The binder covers a mostly helical surface of a bacterial DUF892 family protein, formed by three segments that lie far apart in sequence: the N-terminal loop with the start of the helix that follows it, the acidic end of a later helix, and a short stretch of helix and loop in the C-terminal part of the chain. The binder is a nanobody (VHH) that meets this surface with both CDR and framework residues.

Target sequence: MPLDIDSLTEYLNDHLGGAAGATDLLRRRLDEGRGNDELAELLAGIETHRTHLEELMAELGISHSVVRQTVGWVGERMAQLKLKGEALRDDGVRDLLELESLSIGVHGKQRLWLALAEIRGTHPALEALDLEWLIASGEEQQATVERHRLAAVRRAFANADG

Starting nanobody sequence: QLQLVESGGGLVQPGGSLRLSCEASGSTFGIIVMAWYRQAPGKQRELVAWILSKGRTNYADSVKGRFTISRDNAKNTVYLQMNSLRPEDTAIYYCAAWQRVGSKLEQHWGKGTPVTVSS

Co-folded model of the target and the binder:
């Protein structure tokens, strides 16, 4: 089955931008003291996935300089939520929107690995990629972000008035 | 229109060496990846090594350090130097190529060359 390498290149570039956004957000959160050991492990896991994507792109012959010019839908959506959150004066809602931006990033990354699994046989680099591990660890990353996001919902909206 | 022909297979003792060749002929413009696969009796075909037109090489873990893939773009030929051969390397070895046609890569396969590693 022929592989549409030009369309794949565009798709991969879109997702690489989202990975950069997710790591920047997490690193800033940890630097500001708003993280914990679980989020530090999440950052390391996302960086590992980014490394696998960059290695795949190299094995497909795709230049990283092209990536810098293509932010894509995932990265733009994350940036919109992050910017909106930064404009708010309410720390609780700002925190929630940061985590929702992160959720978009890790969700989009999961879609990438699932999509590549469907075309595994079209290129030796795709056949060599450990997609089972990437998909499983990506599910754990999504679950981690969701727990933090739901806790932020409670902090933002479910305060006891009394 | 693109044809791949493997050669160099045969019977060899454990610890020995073989050099496989795969020559592409016909409509050879736009070949950007060439690879070797192998299939042992009763097993699924597995990727062994691949090489990009620009020279980047990759190997399966089971053959790293023993096998070397190389390529002569002027002759449209890929080689697999197999050293320190083991009985588990016994298989039919297939050449494959990915050829760019417009926006797509088209996959092509040779007929295979048998390699037997036995005392």
């Amino acid at each position: 089955m022929p592989l549409d390498i030009d369309s794949l290149t565009e798709y991969l570039n879109d997702h690489l931008g989202g990975a950069a956004g997710a790591t920047d957000l997490l690193r800033r959160r940890l630097d500001e003291g708003r993280g914990n050991d679980e989020l530090a492990e999440l950052l390391a896991g996302i960086e590992t996935h980014r490394t696998h994507l960059e290695e795949l792109m190299a094995e497909l012959g795709i230049s990283h300089s092209v990536v810098r010019q293509t932010v894509g839908w995932v990265g733009e959506r994350m940036a919109q939520l992050k910017l909106k959150g930064e404009a708010l004066r309410d720390d609780g809602v700002r925190d929630l929107l940061e985590l929702e931006s992160l959720s978009i990033g890790v969700h989009g990354k999961q879609r990438l690995w699932l999509a590549l699994a469907e075309i595994r046989g079209t290129h030796p680099a795709l056949e060599a990629l450990d997609l089972e591990w990437l998909i499983a660890s990506g599910e754990e990353q999504q679950a981690t972000v969701e727990r933090h996001r739901l806790a932020a919902v409670r902090r933002a909206f479910a305060n006891a008035d009394g | 229109q693109l044809q791949l022909v493997e050669s160099g297979g045969g019977l060899v003792q454990p610890g020995g060496s073989l050099r496989l060749s795969c020559e592409a002929s016909g409509s050879t413009f736009g070949i950007i990846v060439m690879a070797w696969y192998r299939q042992a009796p009763g097993k699924q075909r597995e990727l062994v090594a691949w090489i990009l037109s620009k020279g980047r090489t990759n190997y399966a873990d089971s053959v790293k350090g023993r096998f070397t893939i190389s390529r002569d773009n002027a002759k449209n030929t890929v080689y697999l130097q197999m050293n320190s051969l083991r009985p588990e390397d016994t298989a039919i070895y297939y050449c494959a190529a990915w050829q760019r046609v417009g926006s797509k890569l088209e996959q092509h396969w040779g007929k295979g060359t048998p390699v037997t590693v036995s005392s």

Residues are numbered sequentially along each chain, without an antibody numbering scheme. Each trial makes one replacement in the reference, the best design up to that point, and is compared with it. All structures and outcomes are computed predictions, and none has been checked by experiment.

Trial 1 makes the replacement K104→Y in CDR3, where the lysine lies against target P2, L3 and D4. The change is computed to be favorable, and the variant becomes the reference. Tyrosine touches the same residues, so the gain probably reflects the quality of the fit: a flat, rigid ring may cover the target's N-terminal loop better than a flexible chain does.

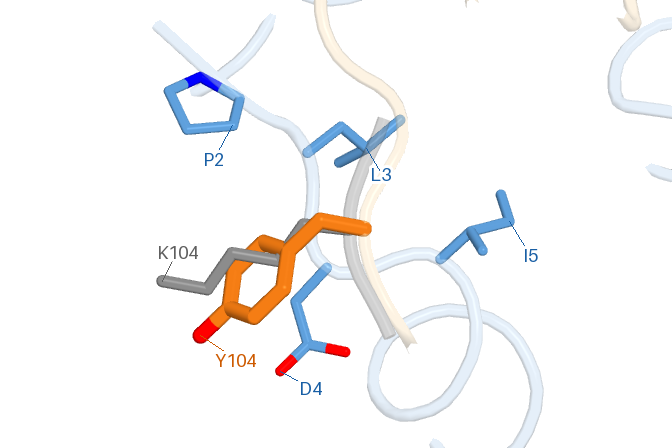
K104→Y beside target P2, L3, D4 and I5, with the old side chain in gray, the new one in orange and the target residues in blue. The close-ups each come from a single predicted structure, whose polar contacts are dashed; the text counts only contacts that most of the models share.

Trial 2 introduces V33→T in CDR1, at a valine that only grazes target H123 and P124. This is also computed to be favorable, and T33 joins Y104 in the reference. Threonine rests against H123 and forms a hydrogen bond with it. Because valine and threonine have nearly the same shape, the likely benefit is the hydroxyl, which gives the histidine a polar partner without adding bulk.

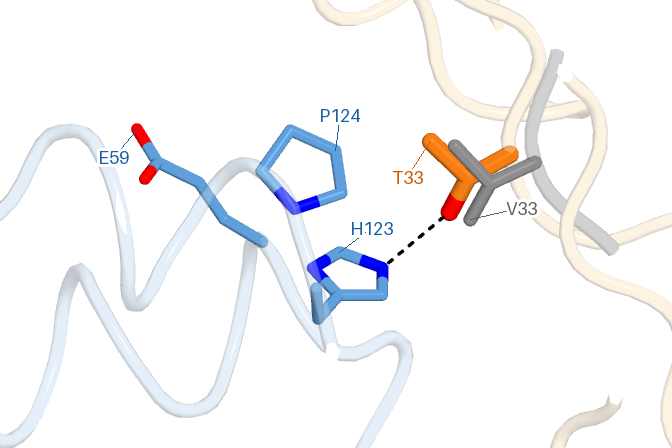
V33→T with target E59, H123 and P124.

In trial 3, Y104→L replaces the binder tyrosine that spans target P2, L3 and D4. The result is computed to be unfavorable, and the reference keeps Y104. Leucine still reaches P2 and D4 but loses L3. Hydrophobic character alone therefore seems insufficient here, and the breadth of the ring probably matters.

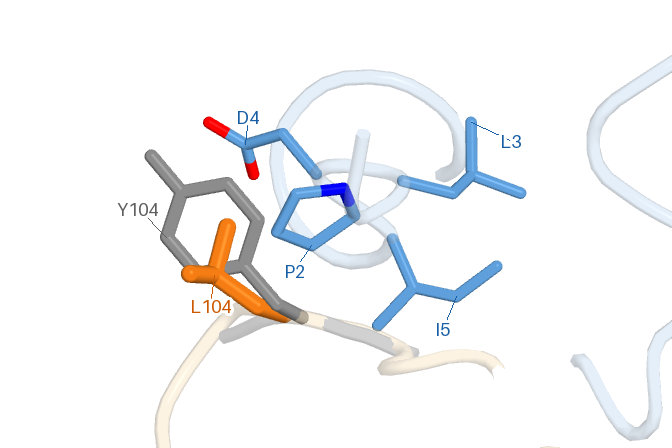
Y104→L with target P2, L3, D4 and I5.

Trial 4 tests E106→Y in CDR3, where the glutamate makes only marginal contact with target P2. The effect is computed to be neutral, so the replacement is not carried forward. Tyrosine does settle against P2, as aromatic rings often do with proline, but a contact so near the end of the target chain may be worth little.

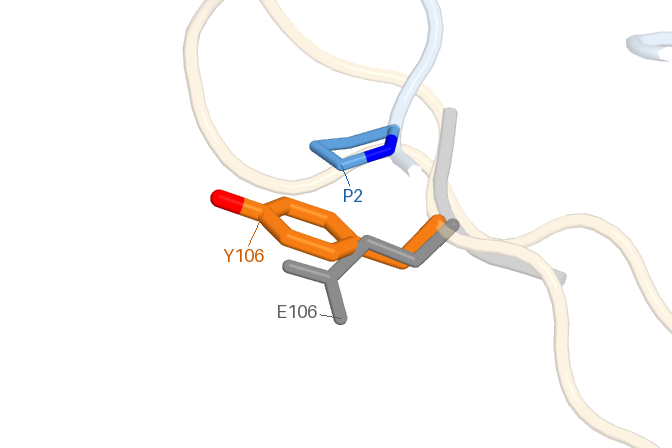
E106→Y next to target P2.

Trial 5 makes S103→E in CDR3. The serine touches target D6, and its backbone forms hydrogen bonds with the backbone of target I5 and D6. Glutamate is computed to be unfavorable, and the serine stays. The backbone bonds and the D6 contact persist, but the new carboxylate sits near target D4. Repulsion between these negative charges is the likely cost.

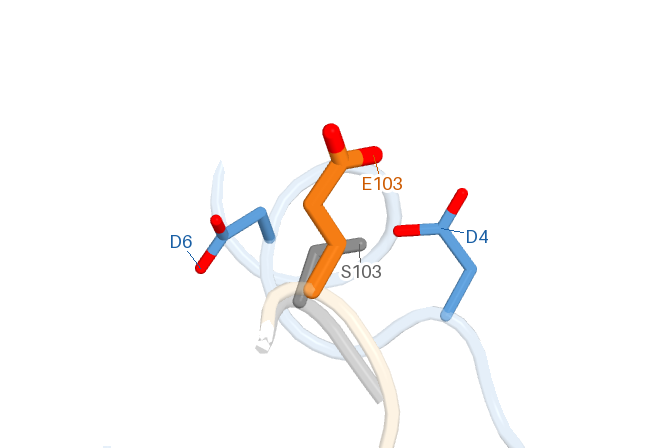
S103→E with target D4 and D6.

In trial 6, Y104→D exchanges the ring lying over target P2, L3 and D4 for aspartate. The replacement is computed to be strongly unfavorable and is discarded. Aspartate retains close packing only with P2 and brings its charge near D4. It appears to combine two penalties, reduced coverage and repulsion, which would explain why it fares worse than leucine.

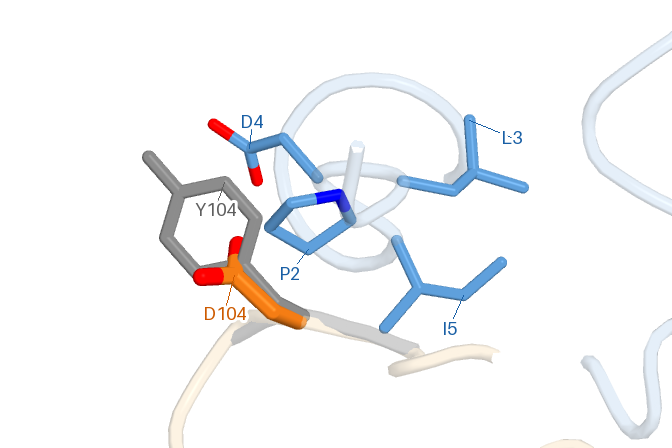
Y104→D with target P2, L3, D4 and I5.

Trial 7 introduces W98→S in CDR3. The tryptophan lies against target H123 and P124 and forms a hydrogen bond with the backbone of target T122. This change is computed to be strongly unfavorable, and the reference retains W98. The variant cannot be placed reliably on the target, so its contacts cannot be described. A plausible reading is that the indole anchors the nanobody, supplying a broad surface and a hydrogen bond at a distance that serine cannot span.

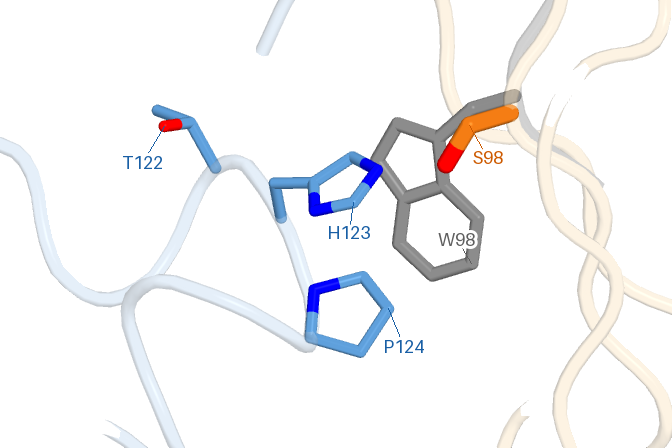
W98→S with target T122, H123 and P124.

Trial 8 makes I32→D in CDR1, where the isoleucine just brushes target L60. Aspartate is computed to be favorable, and the reference now carries D32, T33 and Y104. The new side chain is likewise only in glancing contact with L60, so the contacts do not explain the improvement.

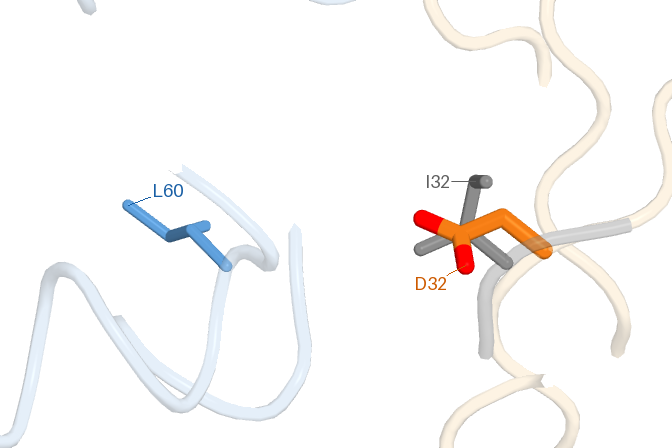
I32→D near target L60.

Trial 9 applies E106→Y to the reference containing D32, in which the glutamate again scarcely reaches target P2. Once more the outcome is computed to be neutral, and E106 is kept. The tyrosine lies against P2, and binder S103 gains a hydrogen bond to target D6. Additional contacts in a modelled structure evidently need not make a better design.

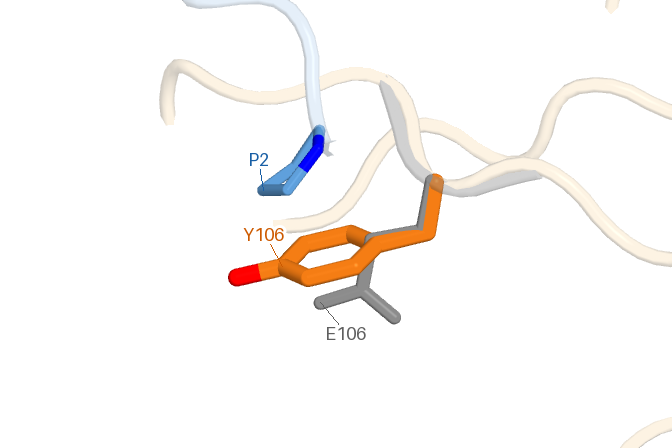
E106→Y with target P2.

Trial 10 tests K54→G in CDR2, at a lysine with no persistent contact with the target. The replacement is computed to be neutral and leaves the reference as it is. Glycine makes no lasting contact either, which suggests that this side chain lies outside the working interface.

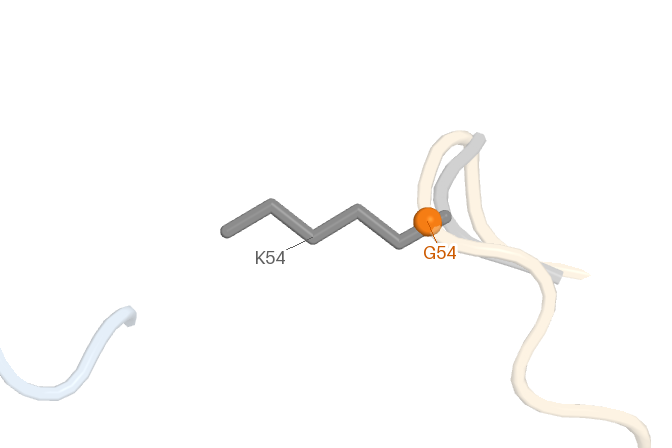
K54→G, with no target residue close enough to be drawn.

In trial 11, S103→G removes the binder side chain that touches target D6, at the position whose backbone pairs with target I5 and D6. The change is computed to be neutral, and S103 remains. Glycine gives up the packing against D6 but preserves the backbone hydrogen bonds. Together with trial 5, this suggests that position 103 contributes mainly through its backbone: the side chain is dispensable, although an acidic one can interfere.

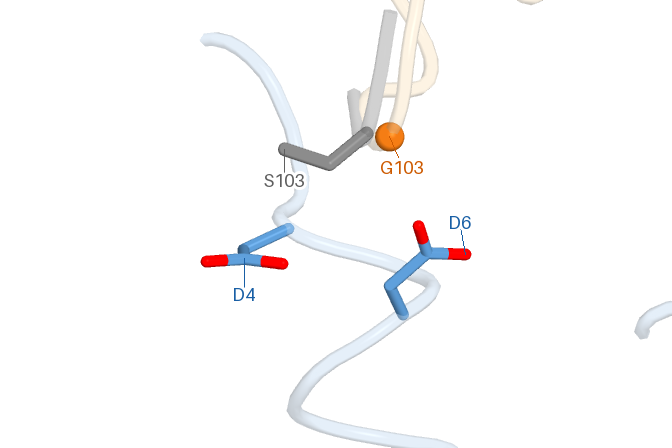
S103→G with target D4 and D6.

Trial 12 makes T33→E at the CDR1 threonine that touches and hydrogen-bonds to target H123. Glutamate is computed to be unfavorable, so the reference keeps T33. Both interactions with H123 survive, and the contacts alone do not account for the decline. The longer, charged side chain may be harder to accommodate near target E59 and binder D32. Among the three residues tried here, the one that is both small and polar does best.

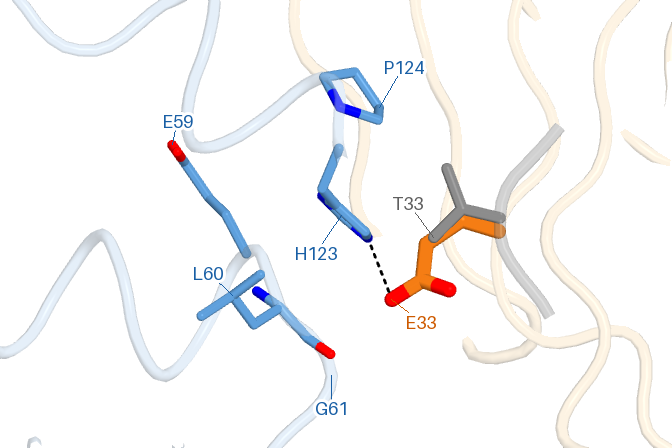
T33→E with target E59, L60, G61, H123 and P124.

Trial 13 introduces L52→V in CDR2, where the leucine rests against target E59. The outcome is computed to be neutral, and L52 is retained. Valine also reaches E59, so this contact apparently tolerates a shorter aliphatic side chain.

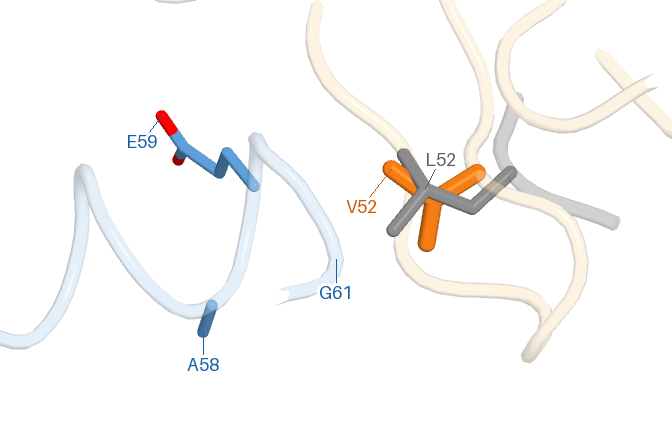
L52→V with target A58, E59 and G61.

Trial 14 tests W50→L at a CDR2 tryptophan that covers target P124, A125 and A128. The replacement is computed to be neutral and is not adopted. Leucine touches only P124, but binder A35 now meets P124 as well, and binder L47 reaches A128. These neighbors may compensate for the missing ring, which would make W50 more replaceable than its broad footprint suggests.

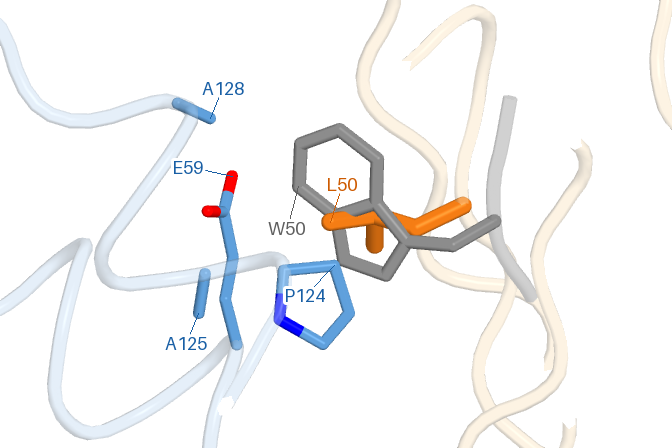
W50→L with target E59, P124, A125 and A128.

Trial 15 makes R100→Y in CDR3, where the arginine forms a salt bridge with target D6. The change is computed to be strongly unfavorable, and R100 stays. Tyrosine finds a contact with target I5, but the salt bridge disappears, as does the backbone hydrogen bond between binder S103 and D6. The arginine probably both complements the acidic N-terminal segment and helps hold CDR3 in register with it.

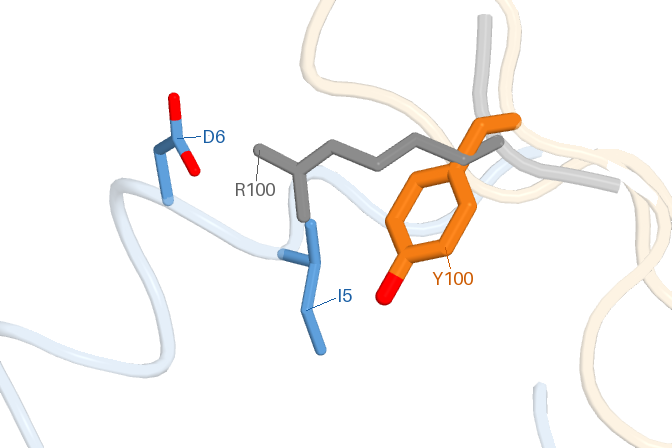
R100→Y with target I5 and D6.

The best design of the series is I32→D/V33→T/K104→Y. Relative to the start, this combination is computed to be strongly favorable, although its interface is predicted with only moderate confidence.

Final nanobody sequence: QLQLVESGGGLVQPGGSLRLSCEASGSTFGIDTMAWYRQAPGKQRELVAWILSKGRTNYADSVKGRFTISRDNAKNTVYLQMNSLRPEDTAIYYCAAWQRVGSYLEQHWGKGTPVTVSS

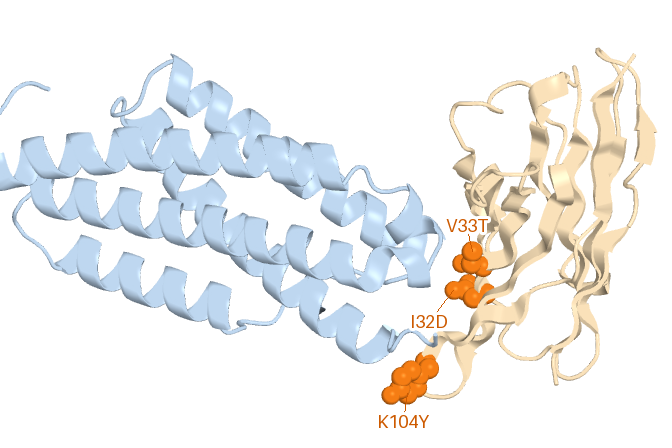
The whole final complex, with the target in pale blue, the binder in pale orange and the side chains that differ from the start as orange spheres.

Against this target, the predictions favor a CDR3 that runs along the N-terminal segment, with binder positions 103 and 105 pairing backbone to backbone with target L3, I5 and D6. They favor a positive side chain at binder position 100, here arginine opposite target D6, a broad aromatic ring at 104, and a small uncharged residue at 103. Around target H123 and P124, they favor tryptophan at binder position 98 and a compact, neutral hydrogen-bonding residue such as threonine at 33. Aspartate is preferred to isoleucine at 32, for no evident structural reason. The modelled interface also includes binder Y37 bonding to target E127, binder R56 pairing with target E59, and binder Q107 bonding to the backbone of target G121 and T122, although no trial tests their importance.

Binder positions 50, 52, 54 and 106 tolerate the replacements tried without a predicted gain. The changes to avoid are acidic side chains at 103 or 104, close to target D4, leucine in place of the ring at 104, glutamate at 33, a much smaller residue at 98, and loss of the salt bridge at 100.